The target is the TIR-like domain-containing protein ThsB of Thoeris, a bacterial system that defends against phage infection; the chain used here may be only one domain of the full protein. The binder is a 79-residue minibinder. Both chains are numbered sequentially from their first residue.

Target sequence: MINSYLRPCTYIAADWDSDSNAVQIIQKWNTDYRKSMSFKDAHDLVQARDNSLNCSIKASLSSRLDESHKFILIVGNNTKTVRSGSCQYCGSLNSYKHYCVRGHSTDYRSYIDFECEKAVRNGLQIVVLYNSGLIDKGKCPDIVKWKGTHKEMWSWSEYQWVWDYNKITTAIGE

Starting binder sequence: MEKLKRAAKAALRLLNEEGVDGDRDVEQDLPNGLVLQIKAEPAESGDGELSYDPIDVKVINLNDDDDDDDNAIFFKVSQ

Folding the sequences together gives this model.
């Protein structure tokens, strides 16, 4: 069996509406400093498949997580409360009977909750990065709150908070 | 000590800028193996504005392996 068990990708989960800046800086550094991370995430999949059922999107996310060895969660103010991906808001949900009218299993997890649970179940290396100058575990989804490496992404530079390249890349292992 | 107080004040300002939303228990890595820890709770000023009141501010030295956890430095920060 050749390298079929090698999982070369790095998966990034985030609330893109609120925290895209943190994802973008990591992606920019990956390019600018010629790092070898191959990123997977939910954002482009969700944008490209507006009419897809949330459960179908989650199946595709599961496949992307199966190709990954490292899971980066960006934690911001809305990470725990965002409900994008929950079957509660899927048009095929029968809310009286709590089932999908198309026969799929119901899944009330947001995409972020789903990603975190799959990353833990797959044994990925967990890295939690706070889009802040502070680590605030109260903002972190419970399943990863006490797992892996947790670091704040900003440091105080005299009169302003700045992205801390070295802290972040050390936490990521790059 | 004054560097640690400035770091704590910067952290408290950041908490207030992020918005008052219940009690906060946060930390920040500092150089040389130090960790700043802040516990803060909402407080209302006389004009009704909400801000965080720091109820516990301490610095822990992760490199200190003394057999005594009392090596934490506690101090008061005013805004």
């Amino acid at each position: 069996m050749i390298n079929s068990y090698l999982r070369p990708c790095t998966y990034i989960a985030a609330d893109w509406d609120s925290d895209s800046n943190a994802v973008q800086i990591i992606q920019k550094w990956n390019t600018d400093y010629r790092k070898s991370m191959s990123f997977k995430d939910a954002h482009d999949l969700v944008q490209a498949r507006d009419n897809s059922l949330n459960c179908s999107i989650k199946a595709s996310l599961s496949s992307r997580l199966d190709e990954s060895h490292k899971f980066i969660l960006i934690v911001g103010n809305n990470t725990k409360t965002v409900r994008s991906g929950s079957c509660q808001y899927c048009g095929s949900l029968n809310s009286y009977k709590h089932y999908c009218v198309r026969g799929h299993s119901t899944d009330y997890r947001s995409y972020i909750d789903f990603e975190c649970e799959k990353a833990v179940r797959n044994g990925l290396q967990i890295v939690v990065l706070y889009n802040s100058g502070l680590i605030d575990k109260g903002k972190c989804p419970d399943i990863v709150k006490w797992k892996g490496t947790h670091k704040e992404m900003w440091s105080w530079s005299e009169y302003q908070w700045v992205w801390d390249y070295n802290k972040i890349t050390t936490a990521i292992g790059e | 000590m004054e560097k640690l107080k400035r770091a704590a004040k910067a952290a408290l300002r950041l908490l207030n800028e992020e918005g008052v939303d219940g009690d906060r228990d946060v930390e920040q890595d500092l150089p040389n193996g130090l960790v700043l820890q802040i516990k803060a709770e909402p407080a209302e000023s006389g004009d009704g504005e909400l801000s965080y009141d720091p109820i516990d501010v301490k610095v822990i030295n992760l490199n200190d392996d003394d057999d005594d956890d009392d090596n934490a430095i506690f101090f008061k920060v005013s805004q």

The site on the target combines a greasy, aromatic surface with a charged rim. Trp154, Trp156 and Trp161 lie on strands, and Leu134 sits in a loop running from Ser132 to Asp136. Around them are the basic residues Lys139, Lys151 and Lys167 and the acidic residues Asp136 and Glu152. The starting binder meets this surface with its first helix, through Ala10, Leu14, Leu15 and Glu18, and with its first strand, through Arg24 to Asp29.

Every structure and binding outcome described here is the output of a prediction model, not a laboratory measurement, and whether any of these designs really binds is unknown. Each variant is compared with the reference, meaning the best design so far, and its edits are kept only if it replaces that reference.

The first variant places glutamine in place of Leu14 and aspartate in place of Glu18, both on the binder's helix. Leu14 packs against the target's Gly133, Leu134, Trp154 and Trp161, while Glu18 hydrogen-bonds to Ser132 and forms a salt bridge with Lys139. The variant is predicted to bind worse, so the reference stands. Gln14 now touches Leu134 and hydrogen-bonds to Trp161; Asp18 keeps Lys139 but turns to Asn77 and loses Ser132. A likely reason is that aspartate is shorter, and it also sits near the like-charged Asp136.

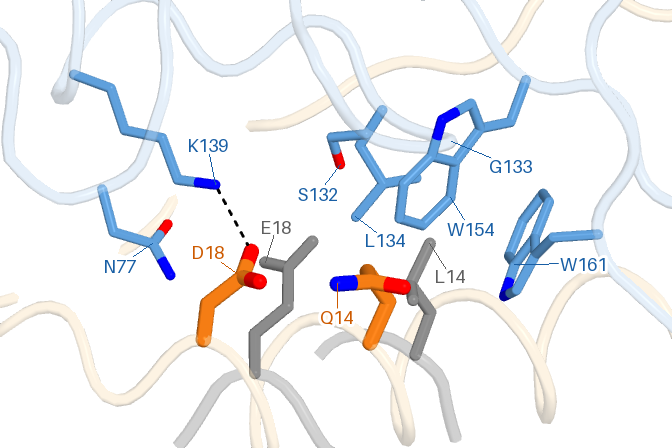
Glutamine in place of Leu14 and aspartate in place of Glu18, with the old side chains gray, the new ones orange and the target's residues, including Ser132, Lys139 and Trp161, blue. In every panel, a dashed line is a polar contact in that particular model; the text follows the consensus of the predictions, so the two can differ.

The next variant carries glutamate in place of Ala10, methionine in place of Leu14 and glutamine in place of Glu27. Ala10 rests on Trp156, Leu14 covers Leu134 and two tryptophans, and Glu27, on the strand, pairs backbone to backbone with Ile135. Predicted affinity decreases sharply, and the reference is kept. The model no longer places the binder with confidence, so no new contacts can be read. Glutamate at position 10 probably contributes, since it would set a charge against the aromatic Trp156.

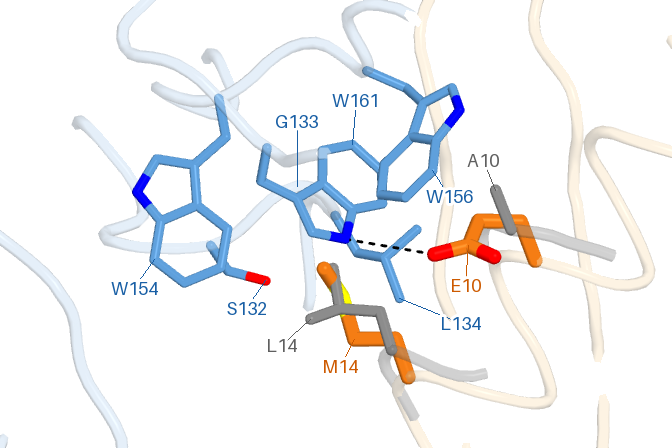
Methionine in place of Leu14 and glutamate in place of Ala10, near the target's Leu134, Trp154, Trp156 and Trp161.

Proline in place of Asp25 and lysine in place of Glu27 come next, both on the binder's first strand. Asp25 only grazes Ile135 and Asp136, whereas Glu27 packs on Ile135 and shares the backbone pairing with it. These edits are predicted to strongly destabilize the complex, and neither is carried forward. The binding arrangement becomes too uncertain to interpret. Proline has no backbone N–H to offer, which may disturb a strand that relies on backbone pairing.

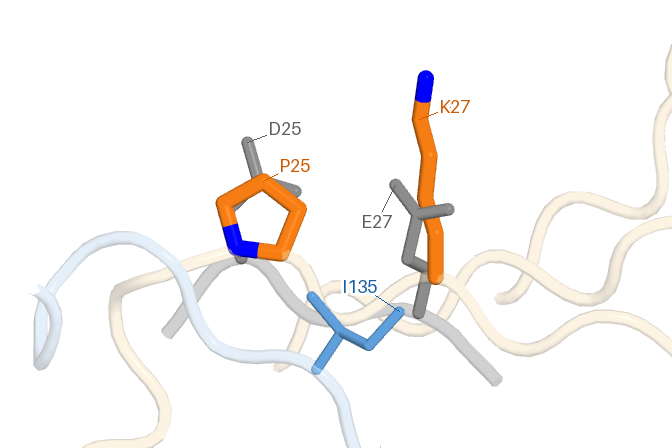
Lysine in place of Glu27 and proline in place of Asp25, laid onto the earlier design's pose beside the target's Ile135.

Another variant has lysine in place of Arg13, phenylalanine in place of Leu14 and methionine in place of Leu15. Arg13 makes only slight contact with Trp156, Leu14 sits among Gly133, Leu134, Trp154 and Trp161, and Leu15 packs on Leu134. This variant is predicted to bind worse than the reference, which remains unchanged. Phe14 still reaches both tryptophans and Leu134, and Met15 keeps Leu134, but Lys13 has no steady partner and the unedited Glu18 loses Ser132. The bulk of phenylalanine may push the helix slightly out of register.

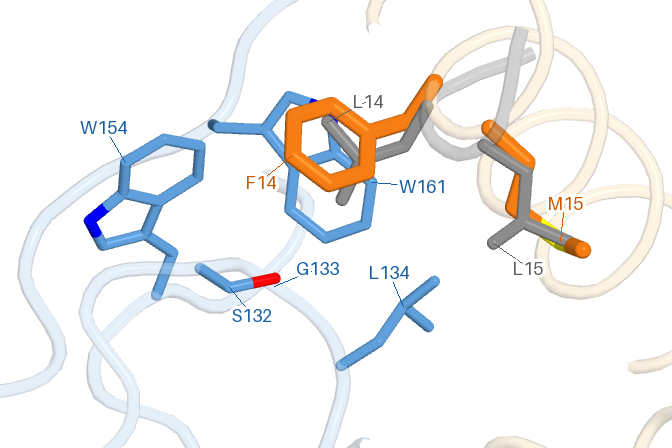
Phenylalanine in place of Leu14 and methionine in place of Leu15, near the target's Ser132, Leu134, Trp154 and Trp161.

The following variant combines leucine in place of Ala10, glutamine in place of Arg24 and aspartate in place of Glu27. In the reference, Ala10 lies on Trp156, Arg24 forms a salt bridge with Asp136 despite the nearby positive charge of Lys139, and Glu27 pairs with Ile135. Predicted affinity falls by a large margin; the reference holds. No dependable contacts emerge for the new residues. One plausible cause is the loss of the Asp136 salt bridge, which neutral glutamine cannot form.

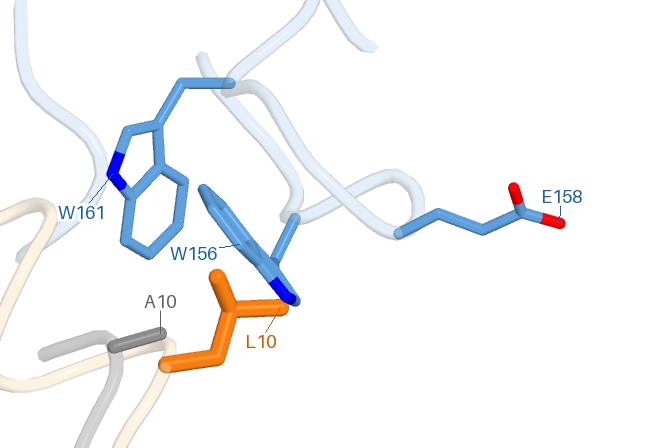
Leucine in place of Ala10, laid onto the earlier design's pose near the target's Trp156, Glu158 and Trp161.

In the variant after that, glutamate stands in place of Ala10, Gln28 and Asp29 alike. Ala10 touches Trp156. The side chain of Gln28 hydrogen-bonds to the backbone of Gly133 and packs on Trp161, and Asp29 forms a salt bridge with Lys151 while its backbone hydrogen-bonds to Glu152. The combination is predicted to bind far worse, leaving the reference in place. Its interface cannot be resolved reliably. Asp29 was already acidic, so the added charges at positions 10 and 28, both beside tryptophans, are the likelier problem.

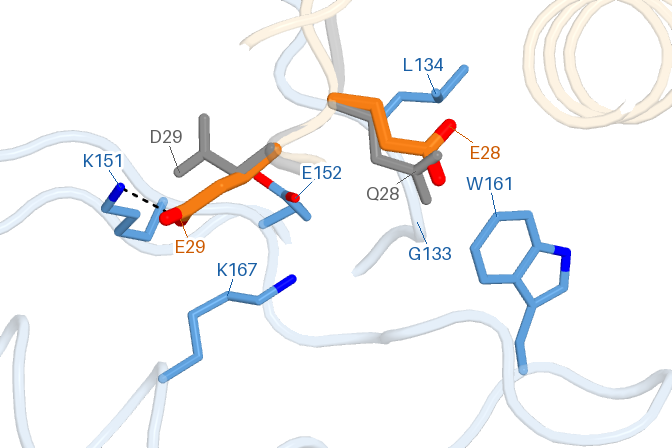
Glutamate in place of Gln28 and of Asp29, near the target's Gly133, Trp161, Lys151 and Glu152.

Three neighboring helix positions change next: proline in place of Ala11, isoleucine in place of Leu14 and methionine in place of Leu15. Ala11 lightly touches Leu134 and Trp161, Leu14 fills the space around them, and Leu15 packs on Leu134. The model predicts a large destabilization of the complex, and the edits are dropped. It offers no trustworthy view of the altered contacts. Proline within a helix usually disrupts it, and this helix carries much of the interface.

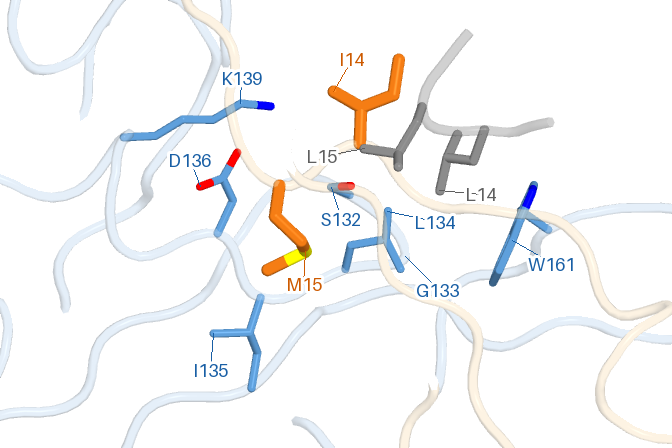
Isoleucine in place of Leu14 and methionine in place of Leu15, laid onto the earlier design's pose near the target's Leu134 and Trp161.

A two-edit variant puts methionine in place of Ala10 and leucine in place of Gln28. Ala10 lies against Trp156; Gln28 packs on Trp161 and hydrogen-bonds to the Gly133 backbone. Compared with the reference, which is retained, it is predicted to bind far worse. Again the new contacts are not defined. Methionine is much larger than alanine and may crowd the helix away from Trp156, though the two edits cannot be separated.

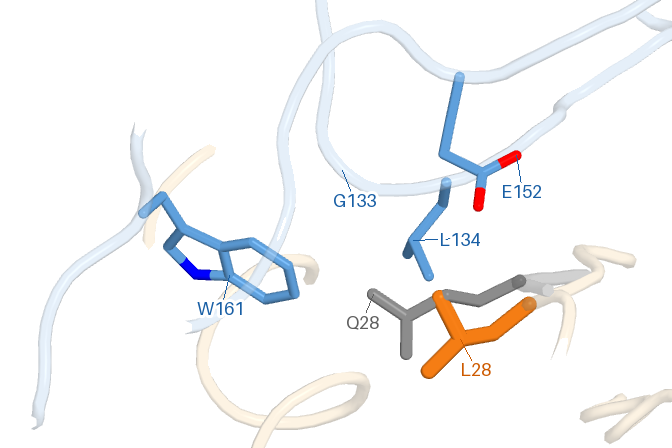
Leucine in place of Gln28, near the target's Gly133, Leu134, Glu152 and Trp161.

Next come proline in place of Ala10, isoleucine in place of Ala11 and leucine in place of Glu27. The two alanines sit close to the tryptophans, Ala10 on Trp156 and Ala11 just touching Trp161 and Leu134, while Glu27 pairs with Ile135. Predicted affinity decreases greatly, and nothing is carried forward. With the binder's placement unsettled, the fate of each contact is unknown. Proline's poor fit within a helix offers a reasonable partial explanation.

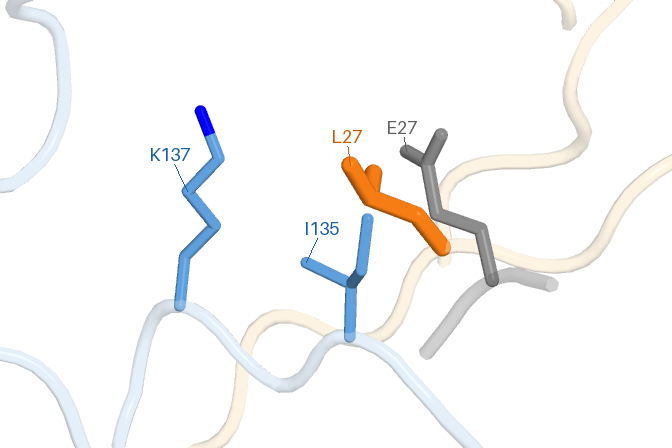
Leucine in place of Glu27, near the target's Ile135 and Lys137.

The variant that follows has valine in place of Leu14, aspartate in place of Glu18 and proline in place of Val26. Leu14 packs on Gly133, Leu134, Trp154 and Trp161, Glu18 reaches Ser132 and Lys139, and Val26 covers Leu134 and Asp136 from the strand. The complex is predicted to be strongly destabilized, so the reference persists. No clear interface remains to compare. Proline's missing backbone N–H may again unsettle the strand, although the helix edits could contribute too.

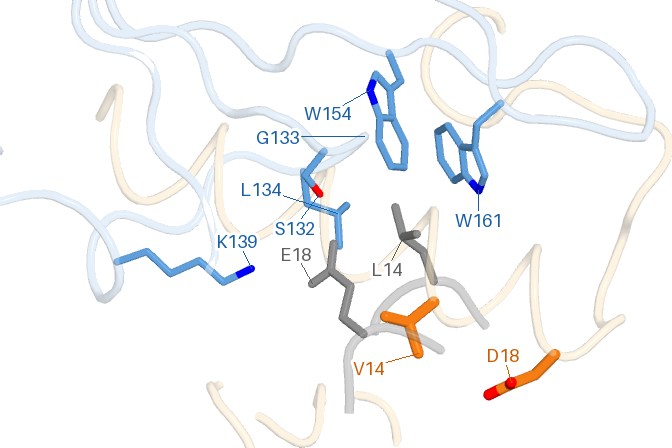
Valine in place of Leu14 and aspartate in place of Glu18, laid onto the earlier design's pose near the target's Ser132, Lys139, Trp154 and Trp161.

Three strand edits are then combined: serine in place of Asp25, alanine in place of Val26 and isoleucine in place of Glu27. Asp25 has only marginal contact with Ile135 and Asp136, Val26 packs on Leu134 and Asp136, and Glu27 pairs with Ile135. This variant, too, is predicted to bind far worse, and the reference is unchanged. The new side chains have no reliably predicted partners. Alanine offers less greasy surface to Leu134 than valine does, which may weaken the strand's hold.

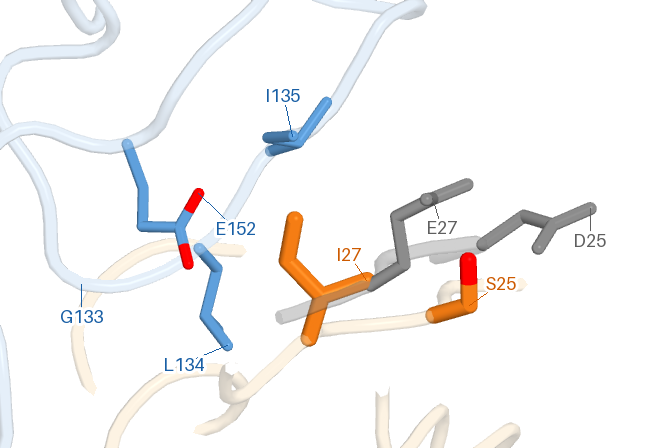
Isoleucine in place of Glu27 and serine in place of Asp25, laid onto the earlier design's pose near the target's Leu134 and Ile135.

Glutamine in place of Glu18, methionine in place of Gln28 and alanine in place of Pro42 make up the next variant. Glu18 holds Ser132 and Lys139, Gln28 holds the Gly133 backbone and Trp161, and Pro42, in a loop, has no steady contact with the target. The variant is predicted to bind better and becomes the new reference. Gln18 keeps Ser132 but gives up the salt bridge, Met28 packs on both Leu134 and Trp161, and Ala42 remains without a partner. Elsewhere, Ala10 gains Trp161, and Val20 gains Asn77 and Lys139. Methionine's flexible, greasy side chain plausibly suits this aromatic patch.

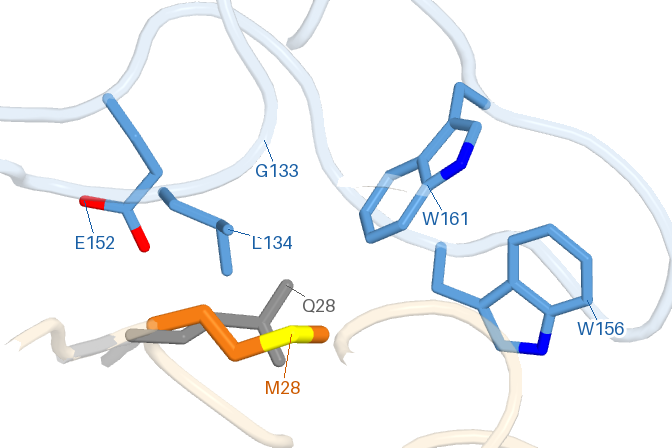
Methionine in place of Gln28, near the target's Gly133, Leu134, Trp156 and Trp161.

On this new reference, glutamine goes in place of Leu14, methionine in place of Leu15 and serine in place of Asp29. Leu14 packs among Gly133, Leu134 and two tryptophans, Leu15 packs on Leu134, and Asp29 bridges to Lys151 while lying close to the like-charged Glu152. Predicted affinity increases, and all three edits are carried forward. Gln14 hydrogen-bonds to Ser132 and the Gly133 backbone while still packing on Trp154 and Trp161. Met15 keeps Leu134, and Ser29 hydrogen-bonds to Lys151 and Glu152. Gln18 gains Lys139, while Val20 loses its recent contacts. Part of the benefit may come from serine removing the repulsion with Glu152.

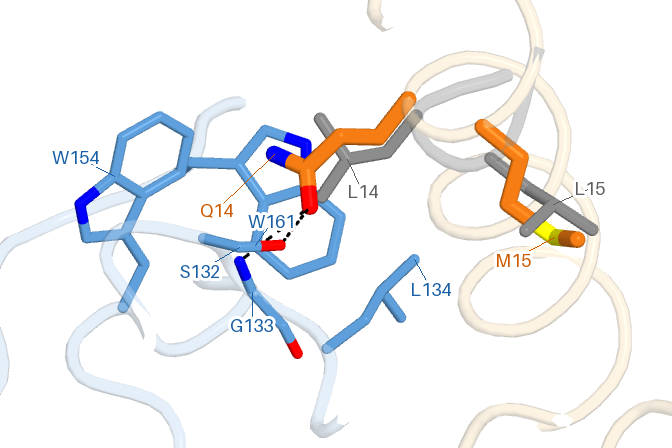
Glutamine in place of Leu14 and methionine in place of Leu15, near the target's Ser132, Gly133, Trp154 and Trp161.

The next variant places valine in place of Ser45 and serine in place of Pro54. Both old residues lie on later strands of the binder, and neither steadily touches the target. The pair is predicted to stabilize the complex, making this variant the reference. The new residues do not touch the target either, so the contacts leave the gain unexplained.

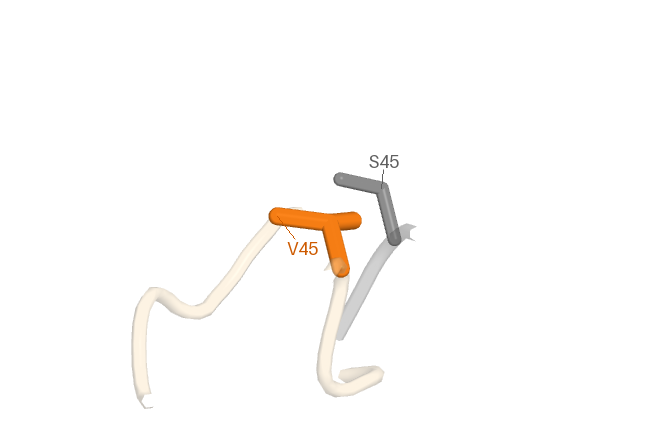
Valine in place of Ser45, with no target residue close enough to be drawn.

The last variant puts arginine in place of Glu27 and leucine in place of Ser29. Glu27 pairs with Ile135 through its backbone, and Ser29 hydrogen-bonds to Glu152 through both its backbone and its side chain. The variant is predicted to bind far worse, and the reference stays. No firm contacts can be assigned to either new residue. Leucine's side chain cannot hydrogen-bond, which may leave the polar edge around Glu152 unsatisfied.

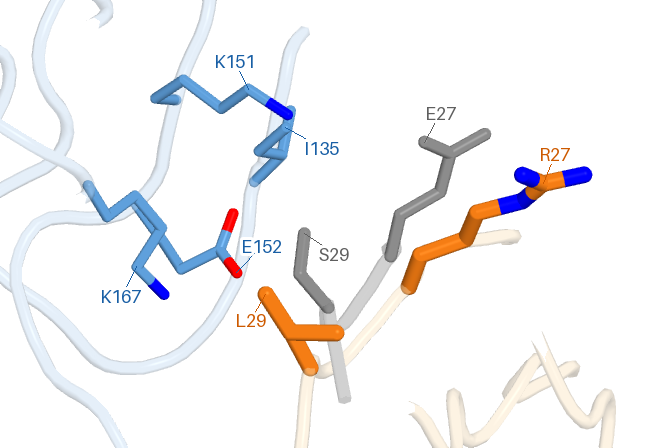
Leucine in place of Ser29 and arginine in place of Glu27, near the target's Ile135, Lys151, Glu152 and Lys167.

The best design overall is therefore the one with valine at position 45 and serine at position 54, added to the edits kept before them. It is predicted to bind far better than the starting binder, with a confidently modelled interface.

Final binder sequence: MEKLKRAAKAALRQMNEQGVDGDRDVEMSLPNGLVLQIKAEAAEVGDGELSYDSIDVKVINLNDDDDDDDNAIFFKVSQ

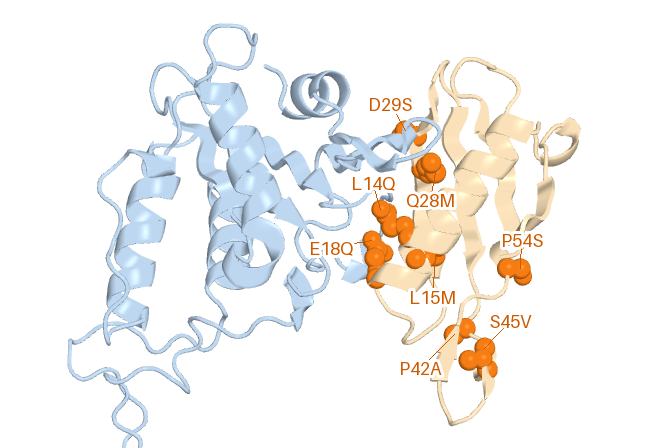
The whole final complex, with the target pale blue, the binder pale orange and the side chains that differ from the start shown as orange spheres.

Taken together, the predictions favor a binder that lays a helix and a strand across the target's tryptophans and Leu134, with polar groups at the edges. On the helix, position 10 is best left as small alanine against Trp156 and Trp161: glutamate, leucine, methionine and proline all appear there only in variants predicted to be far worse, though always alongside other edits. Position 14 accepts glutamine, which can serve Ser132 and Gly133 while packing on the tryptophans, but its value depends on context, since it also occurs in a losing variant. Methionine at position 15 holds Leu134 much as leucine does. Position 18 wants a side chain long enough to reach Ser132 and Lys139; glutamine does so in the best design, while both variants with aspartate lose.

On the strand, the predictions favor keeping Arg24 for Asp136 and Val26 for Leu134. Position 27 looks the least tolerant: six different replacements for glutamate all fall in variants predicted to be far worse. None is tested alone, and its backbone pairing with Ile135 does not explain why the side chain should matter so much. Methionine suits position 28, over Leu134, Trp156 and Trp161, whereas the variants with glutamate or leucine there fare badly, each with a change at Ala10 as well. At position 29, small, polar serine suits Glu152 better than leucine appears to, with the same caution about paired edits. The choices to avoid are proline in the helix or pairing strand, added negative charge beside the tryptophans, and bulk at Ala10.